# Designing a minibinder against a GNAT family N-acetyltransferase

The target is a GNAT family N-acetyltransferase from Gammaproteobacteria.

Target sequence: MSLIRGKVIKLVKYSSNYITELRSWFKNQEELAKWSGPNFRFPHTLETFTEDLNCKELASYCLINDKHEFIAFGQFYLRLGHCHLGRLVVNPQHRGQGIINQLIQQLAIKGTKTLGNTSLSLFVLTTNPSAINAYKRLGFNEFIYPESLPLENCIYMTLEQPHWLND

Starting binder: SKEELLQEFLELEREGKIKLKRKLRFDKKGNPVIKYISSAVDPSVPEKAKGFEFEVPDPAFIR

Backbone model:
């Protein structure tokens, strides 16, 4: 349990109980692809969304608030030696409340402990300056990706040894 | 191209002529790829759709 801004916000492991609500956060193919990448099927069914989410291969977590609402989702996996954070999304009804920062921090604490490393990475769309600024405040810096970027309008950011992990 | 190949296989799947399994894996650099494995349902499909495997990069998430 973590106290942030005087509220109890808890990171829990994703389970199939969350799938119907998670699916509802994406109103069209463009919104889904910005989150998932181009290979998620649309329109989706419970079966295709479950398969494409790949929770057995990708560590997947939900943020839950003190009213037991599902307010954010994210995944991590090892990429280029970093705990790579991906498929980050805040419940559309809860945006504008700094929840992305809490998702990143709690997911990063879980992910670095799970993977046994101390560095983070992520991709972010250049059309999302509020997220870029939030990541910079957490200590992320833009870094040159060693291959072609996955989308035309994204940047790669890394954070070596974040001080807020208390190590 | 792999994109044209994927489109062709997706059409065969939509028509019910193949089953197309999708498996996430990671290449040696840690980049996610989706491995597609086709199997024929309709024996009239092209030979390349009978037991063919190919991989397409999956950038696996942008926020």
């Amino acid at each position: 349990m973590s106290l942030i801004r005087g509220k109890v916000i808890k990171l829990v492991k994703y389970s199939s109980n969350y799938i119907t609500e998670l699916r509802s956060w994406f109103k069209n193919q463009e919104e889904l692809a910005k989150w998932s990448g181009p290979n998620f099927r649309f329109p989706h069914t419970l079966e295709t969304f479950t398969e494409d989410l790949n929770c057995k291969e990708l560590a997947s977590y939900c943020l839950i608030n003190d009213k037991h609402e599902f307010i954010a989702f994210g995944q991590f996996y090892l990429r280029l030696g970093h705990c790579h954070l991906g498929r980050l999304v805040v419940n559309p009804q809860h945006r504008g409340q700094g929840i992305i920062n809490q998702l990143i921090q709690q997911l990063a604490i879980k992910g670095t402990k799970t993977l046994g490393n101390t560095s983070l990475s992520l991709f972010v769309l250049t059309t999302n300056p509020s997220a870029i600024n939030a990541y910079k405040r957490l200590g992320f810096n833009e870094f040159i990706y060693p291959e072609s970027l996955p989308l035309e309008n994204c940047i790669y950011m890394t954070l070596e040894q974040p001080h807020w992990l208390n190590d | 191209s792999k994109e044209e190949l994927l489109q062709e296989f997706l059409e065969l799947e939509r028509e019910g002529k193949i089953k197309l399994k999708r498996k996430l894996r990671f290449d040696k650099k840690g980049n996610p790829v989706i491995k597609y494995i086709s199997s024929a349902v309709d024996p009239s499909v092209p030979e390349k759709a009978k037991g063919f495997e190919f991989e397409v990069p999956d950038p696996a998430f942008i926020r």

All structures and binding effects here are computational predictions, not measurements.

## Mutant 1

The binder takes four changes: Leu24 to Tyr, Val56 to Ile, Asp58 to Leu and Arg63 to Ile. Strand residue Leu24 rests against the target's Asn54, Glu57 and Leu58, and Val56 grazes its Asn39. In the binder's C-terminal loop, Asp58 pairs with target Arg87, while Arg63 sits near the like-charged target Arg95.

Predicted binding is about the same, so the starting design remains the parent. Tyr24 keeps only Asn54, Ile56 has no steady partner, Leu58 trades the salt bridge for target Leu58, Tyr77 and Arg79, and Ile63 finds target Phe26 and Trp35. Gains and losses may cancel.

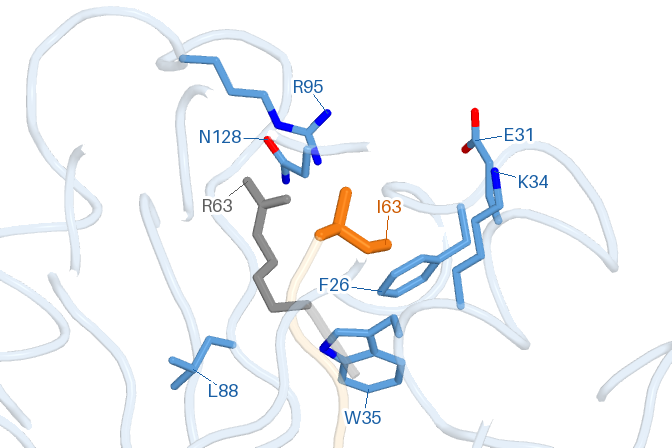
Arg63 to Ile, with the old side chain gray, the new one orange and target residues, including Phe26, Trp35 and Arg95, blue. Dashes in these pictures mark polar contacts in a single prediction; a bond that most other predictions lack is treated as absent in the text.

## Mutant 2

Leu24 to Gly removes the side chain lying against target Asn54, Glu57 and Leu58.

This is a poorer predicted binder, with no reliable placement on the target. Glycine probably gives up useful packing and loosens the strand.

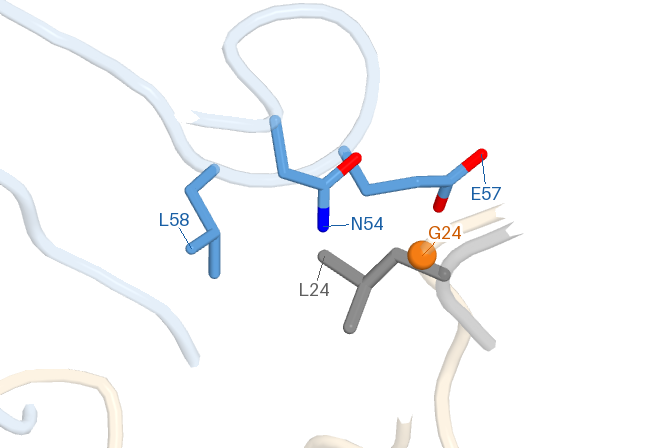
Leu24 to Gly beside target Asn54, Glu57 and Leu58.

## Mutant 3

The changes are Arg22 to Tyr, Gly30 to Arg, Phe61 to Trp and Arg63 to Ile. Arg22 touches target Arg41 and Glu51, Gly30 skims target residues 77 to 79, Phe61 brushes target Trp35 and Phe123 among others, and Arg63 neighbors target Arg95.

The result is a poorer predicted binder. It cannot be placed with confidence, so no contacts point to a culprit.

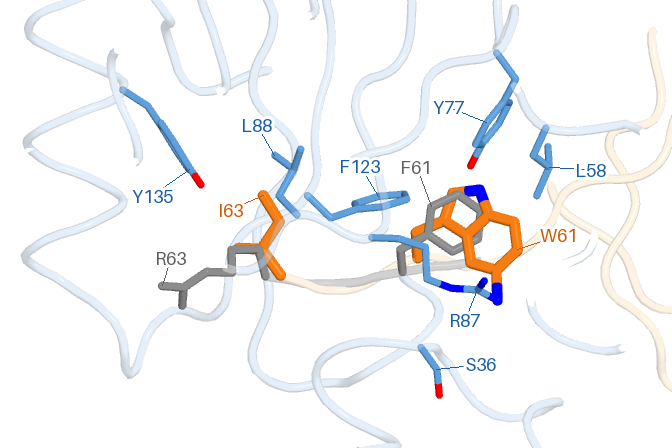
Phe61 to Trp and Arg63 to Ile near target Tyr77, Arg87, Leu88 and Phe123.

## Mutant 4

Arg63 to Glu reverses the terminal side chain's charge near target Arg95.

The mutant is a better predicted binder and becomes the parent. Glu63 makes a backbone hydrogen bond with target Leu88, and binder Leu6, Tyr36 and Val56 engage the target's Pro38–Asn39 loop. Relief of charge repulsion probably lets the tail settle.

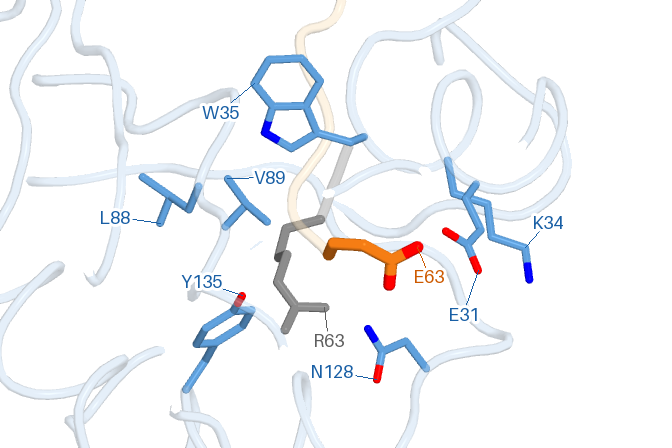
Arg63 to Glu near target Lys34, Trp35 and Leu88.

## Mutant 5

This mutant combines Tyr36 to Phe, Val56 to Ala, Asp58 to Ile and Ile62 to Leu. Tyr36 hydrogen-bonds to target Asn39, which Val56 also touches. Asp58 pairs with target Arg87, and Ile62 nestles against target Leu88, Leu122 and Tyr135.

It is a poorer predicted binder. The pose moves, Ile58 meets target Tyr77, and the other new residues make only glancing contact. Weakening several holds on Asn39 at once may contribute.

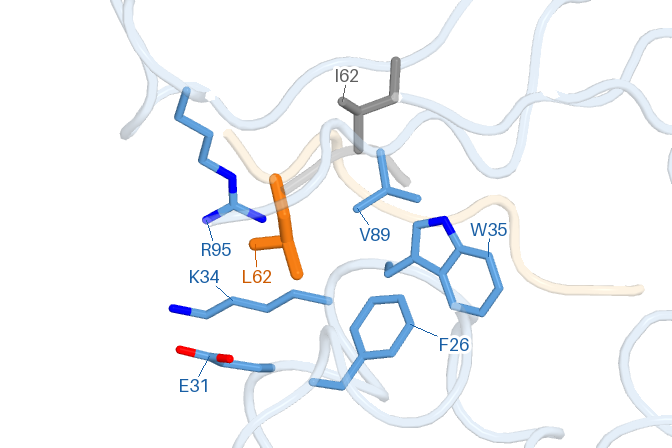
Ile62 to Leu near target Lys34, Trp35 and Arg95, with the parent overlaid on the new pose.

## Mutant 6

Ala60 to Asp puts a charge on a loop residue lying against target Tyr77, Gly86 and Arg87.

It is an equivalent predicted binder, and the parent stays. Asp60 hydrogen-bonds to target Tyr77 and His84 and pairs with Arg79, but binder Phe61 loses its backbone bond to Arg87. That loss, or the cost of stripping water from a carboxylate, may offset the gains.

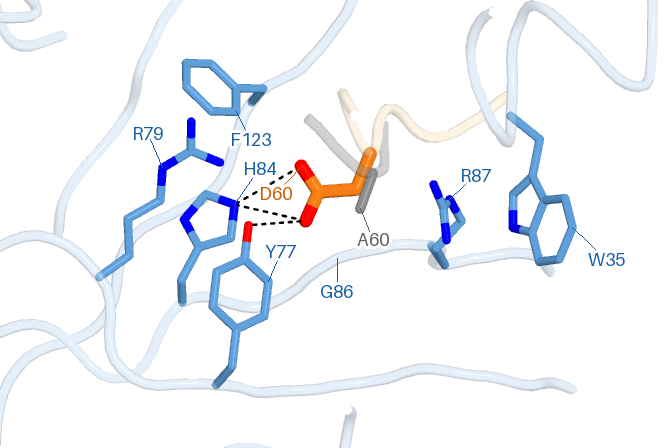
Ala60 to Asp among target Tyr77, Arg79, His84 and Arg87.

## Mutant 7

Leu6 to Ile alters a helix residue that touches target Pro38.

A poorer predicted binder results. Ile6 has no steady contact, and binder Tyr36 and Val56 let go of target Asn39. Branching close to the backbone may fit this spot less well.

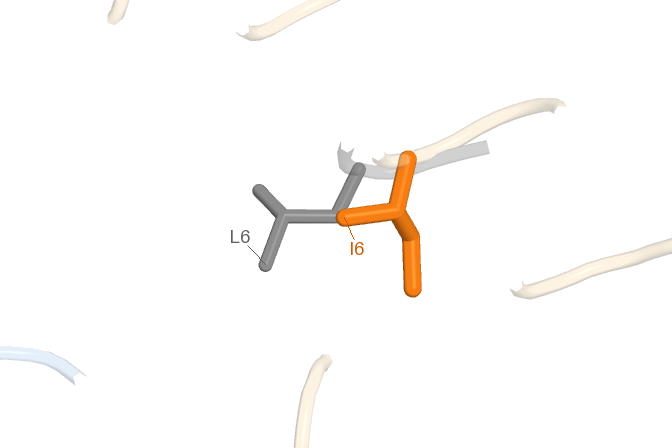
Leu6 to Ile, with the parent overlaid on the new pose and no target residue near enough to draw.

## Mutant 8

Val56 to Glu replaces a strand residue resting against target Asn39.

This is a far poorer predicted binder, and its placement is uncertain. Valine suits a strand and a close nonpolar contact, whereas glutamate may bury an unpaired charge.

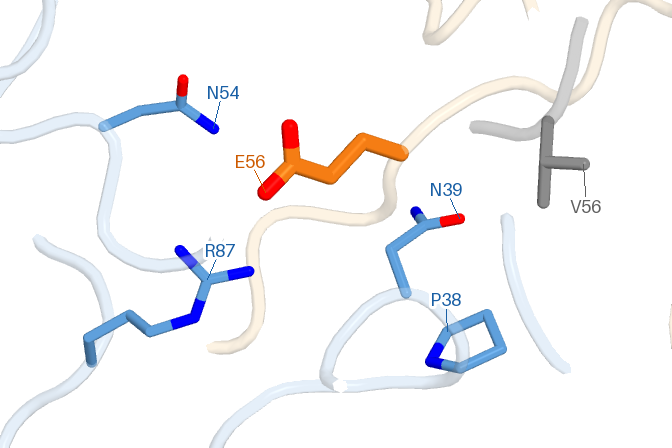
Val56 to Glu near target Pro38, Asn39 and Arg87, overlaid on the parent's pose.

## Mutant 9

Pro59 to Phe changes a loop residue touching target Phe123 and Pro150.

The mutant is a far better predicted binder and is carried forward. Phe59 keeps both partners and adds target Tyr145 and Leu149, probably filling a hydrophobic pocket that proline only borders. Salt bridges also appear from binder Glu13 to target Arg41 and from binder Glu63 to target Arg95.

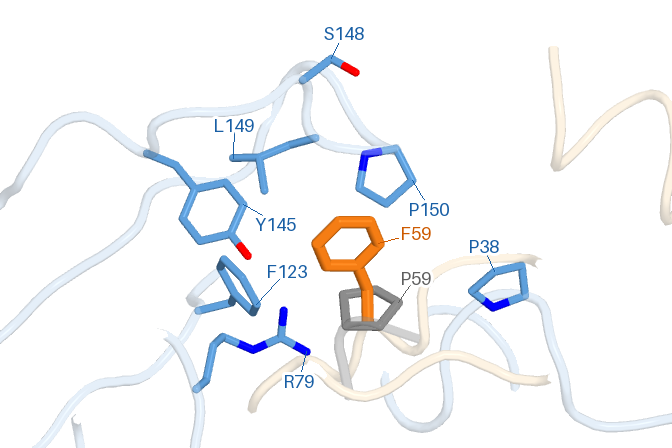
Pro59 to Phe among target Phe123, Tyr145, Leu149 and Pro150.

## Mutant 10

Here the changes are Glu13 to Ser, Arg22 to Lys, Ile34 to Val and Glu63 to Arg. Glu13 pairs with target Arg41, which Arg22 also touches. Ile34 contacts target Asn39, and Glu63 pairs with target Arg95.

Together they give a poorer predicted binder. Val34 keeps its contact and Lys22 gains a salt bridge to target Asp52, but Ser13 disengages and Arg63 again faces a like charge. Losing the acidic partners of both target arginines is a plausible cause.

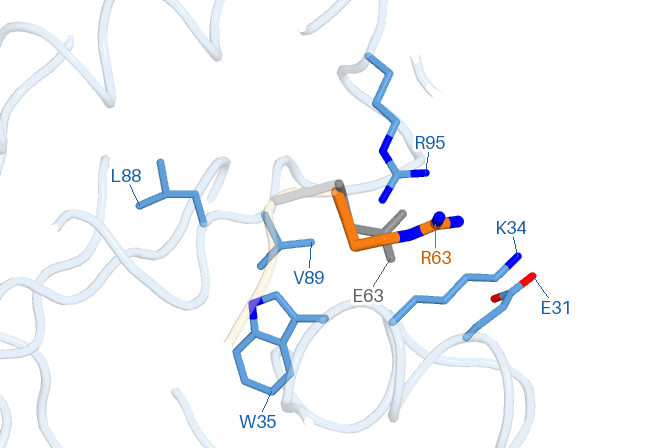
Glu63 to Arg near target Trp35, Val89 and Arg95.

## Mutant 11

Arg22 to Gln, Leu24 to Ile, Val56 to Ser and Ala60 to Asn come together. The old residues touch, respectively, the target's Arg41, its patch around Leu58, its Asn39 and its Arg87.

This is a far poorer predicted binder. Ile24 keeps its patch, but in a shifted pose Gln22 bonds to target Glu51, Ser56 to Arg79, and Asn60 to Leu88, Phe123 and Tyr135. These bonds apparently fail to repay the displacement, which pulls binder Phe59 off target Tyr145.

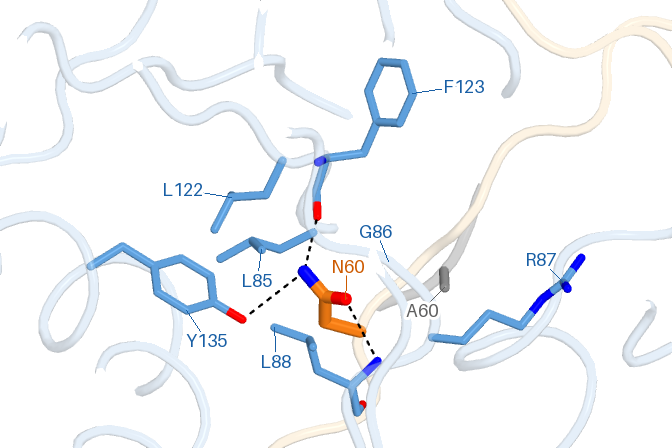
Ala60 to Asn near target Leu88, Phe123 and Tyr135, with the parent overlaid on the new pose.

## Mutant 12

Lys29 to Arg swaps a loop residue paired with target Glu147.

Predicted binding is essentially unchanged, and the parent is kept. Arg29 preserves the salt bridge and also touches target Leu80, so either positive side chain seems to serve.

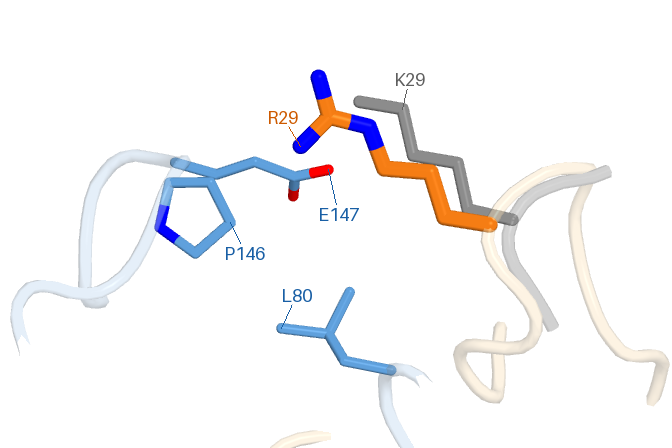
Lys29 to Arg beside target Leu80 and Glu147.

## Mutant 13

This mutant carries Gly30 to Met, Asn31 to Trp, Phe59 to Gln and Ala60 to Leu. Gly30 skims target Leu78 and Arg79, Asn31 hydrogen-bonds to the backbone of target Leu80, Phe59 occupies the hydrophobic pocket, and Ala60 touches target Arg87.

It is a far poorer predicted binder, without a dependable pose. Losing the ring at 59 is a likely contributor, though the three bulkier residues could also crowd the interface.

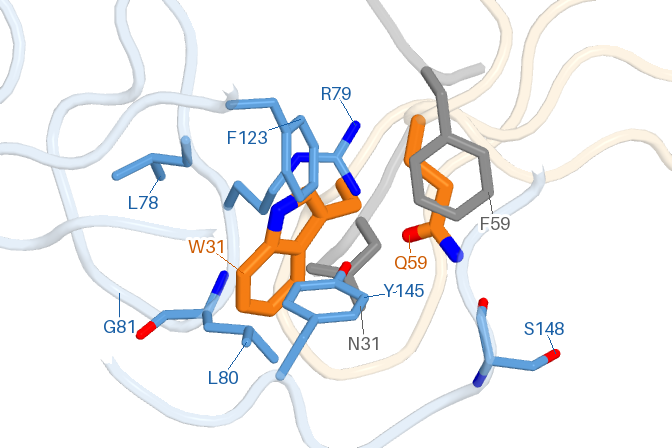
Phe59 to Gln and Asn31 to Trp near target Leu80, Phe123 and Tyr145, overlaid on the parent's pose.

## Mutant 14

Tyr36 to Thr shortens a strand residue that hydrogen-bonds to target Asn39.

The change makes a far poorer predicted binder. Thr36 has no steady contact, and binder Leu6 and Asn31 lose their holds on target Pro38 and Leu80. Threonine's hydroxyl probably cannot reach, and the ring may also support the binder's own packing.

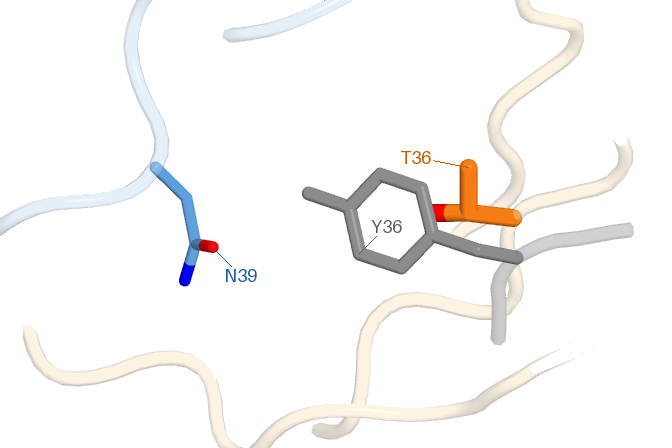
Tyr36 to Thr beside target Asn39.

## Mutant 15

Phe26 to Arg replaces a strand residue in light contact with target Leu58, Tyr77 and Leu78.

The mutant is a comparable predicted binder and is not kept. Arg26 hydrogen-bonds to the backbone of target Leu78, while binder Glu13 loses its salt bridge, perhaps an even trade.

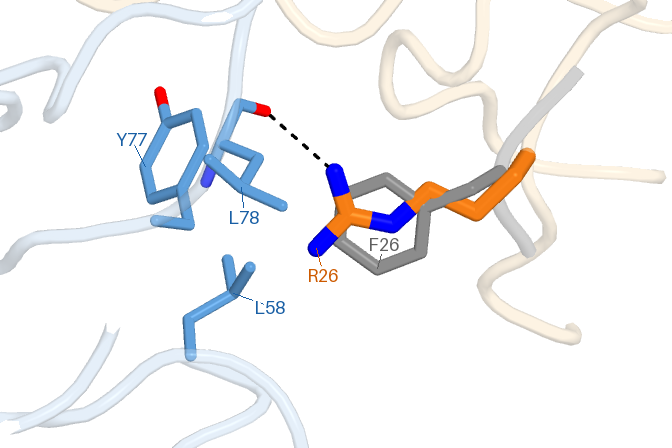
Phe26 to Arg near target Leu58, Tyr77 and Leu78.

## Mutant 16

Glu3 to Ala trims a helix residue touching target Pro38 and Pro150.

Predicted binding holds level, and the parent stands. Ala3 makes no steady contact, suggesting that this position contributes little.

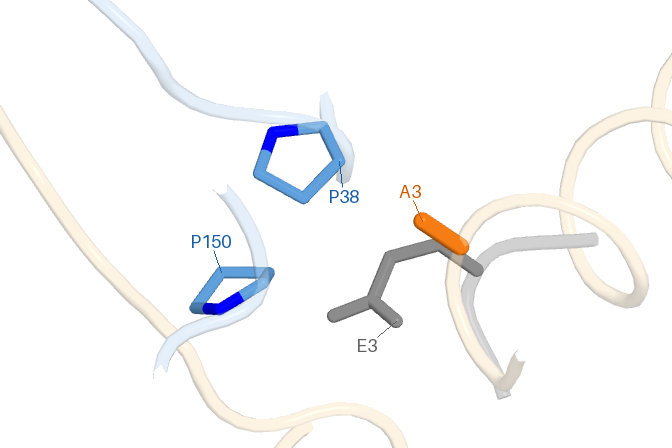
Glu3 to Ala near target Pro38 and Pro150.

## Mutant 17

The changes are Leu10 to Met, Phe26 to Arg, Phe52 to Lys and Ile62 to Gln. Leu10 grazes target Pro38 and Arg41, Phe26 lightly touches the Leu78 region, and Phe52 has no steady partner. Ile62 lies against target Leu88, Leu122 and Tyr135, with a backbone bond to Phe123.

This is a better predicted binder and becomes the parent. Met10 settles against target Asn39 and Arg41, Arg26 bonds to the Leu78 backbone, and Lys52 stays off the interface. Gln62 keeps Leu88 and bonds to the Phe123 backbone, although Glu63 loses its salt bridge. Arg26 alone made no difference, so the gain probably involves the other changes, which cannot be separated.

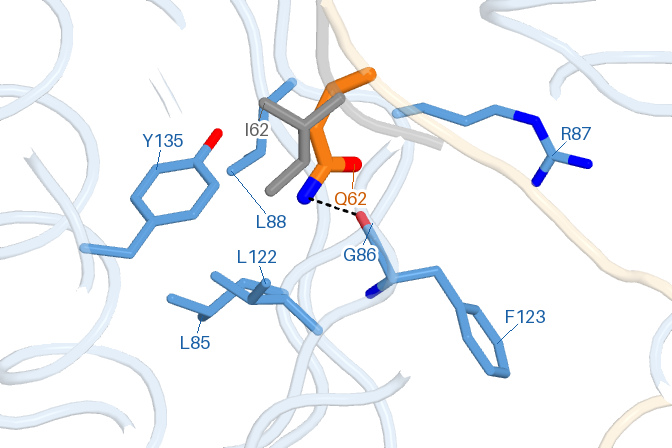
Ile62 to Gln among target Leu88, Leu122, Phe123 and Tyr135.

## Mutant 18

Asp58 to Phe removes a carboxylate that hydrogen-bonds to target Asn39 and pairs with target Arg87.

The outcome is a poorer predicted binder. Phe58 lies against target Leu58, Tyr77 and Arg87, while binder Val56 leaves Asn39. The packing apparently does not make up for the polar bonds, although leucine here was tolerated among the changes of mutant 1.

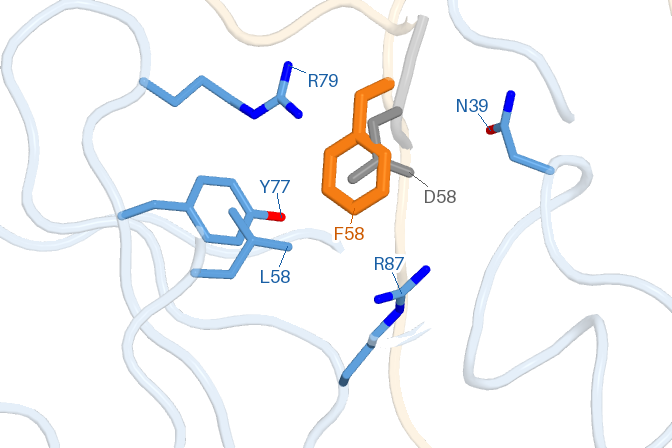
Asp58 to Phe among target Asn39, Tyr77 and Arg87.

## Mutant 19

This mutant combines Glu3 to Asp, Glu13 to Asn, Asp58 to Glu and Phe59 to Ile. Glu3 touches target Pro38, Glu13 and Asp58 pair with target Arg41 and Arg87, and Phe59 sits in the hydrophobic pocket.

It is a far poorer predicted binder that cannot be placed reliably. Loss of the aromatic ring is again a suspect, but the altered acidic residues may share the blame.

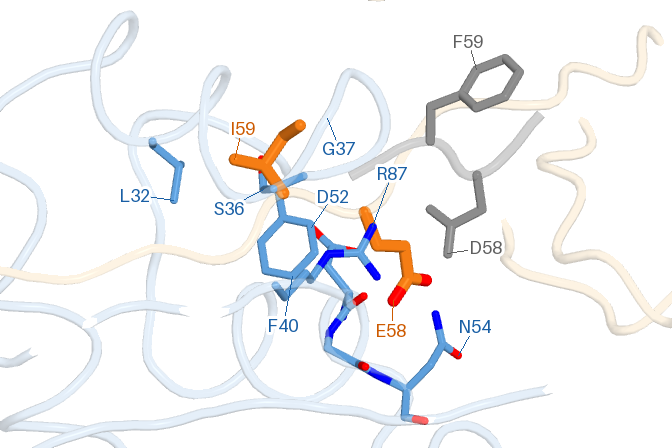
Phe59 to Ile and Asp58 to Glu near target Ser36, Phe40 and Arg87, overlaid on the parent's pose.

## The best design

Mutant 17 is the best overall, a far better predicted binder than the start, with a confidently modelled interface. It carries Leu10 to Met, Phe26 to Arg, Phe52 to Lys, Pro59 to Phe, Ile62 to Gln and Arg63 to Glu.

Final binder: SKEELLQEFMELEREGKIKLKRKLRRDKKGNPVIKYISSAVDPSVPEKAKGKEFEVPDFAFQE

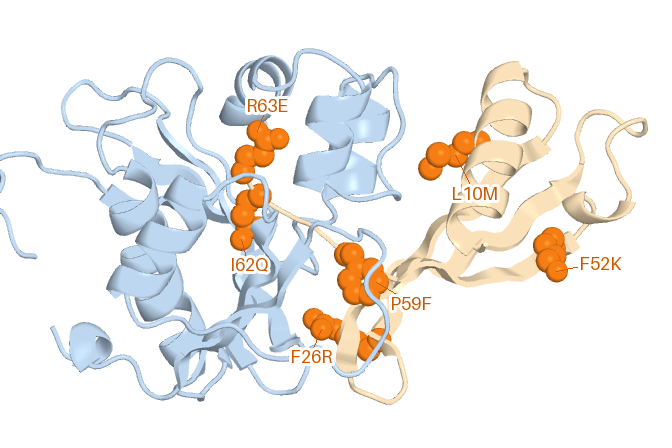
The final complex, with the target pale blue, the binder pale orange and side chains that differ from the start as orange spheres.

## What this target wants

The predictions favor a binder anchored by its C-terminal loop. The clearest gain comes from phenylalanine at 59, against target Phe123, Tyr145, Leu149 and Pro150. Binder Phe61 also makes broad hydrophobic contact, though it is never changed alone. Aspartate at 58 suits target Asn39 and Arg87, and glutamate is favored over arginine at 63, probably because it avoids repelling target Arg95.

Around the target's Pro38–Asn39 loop, the predictions favor leucine at binder position 6, tyrosine at 36 and a nonpolar residue such as valine at 56. Binder position 24 appears to need a substantial side chain, while 3, 26, 29 and 60 each tolerate the single change tried.

They disfavor shrinking binder positions 24 or 36, isoleucine at 6, glutamate at 56 and phenylalanine at 58. Extra hydrogen bonds alone do not reliably improve predicted binding, especially when the anchoring loop moves to make them.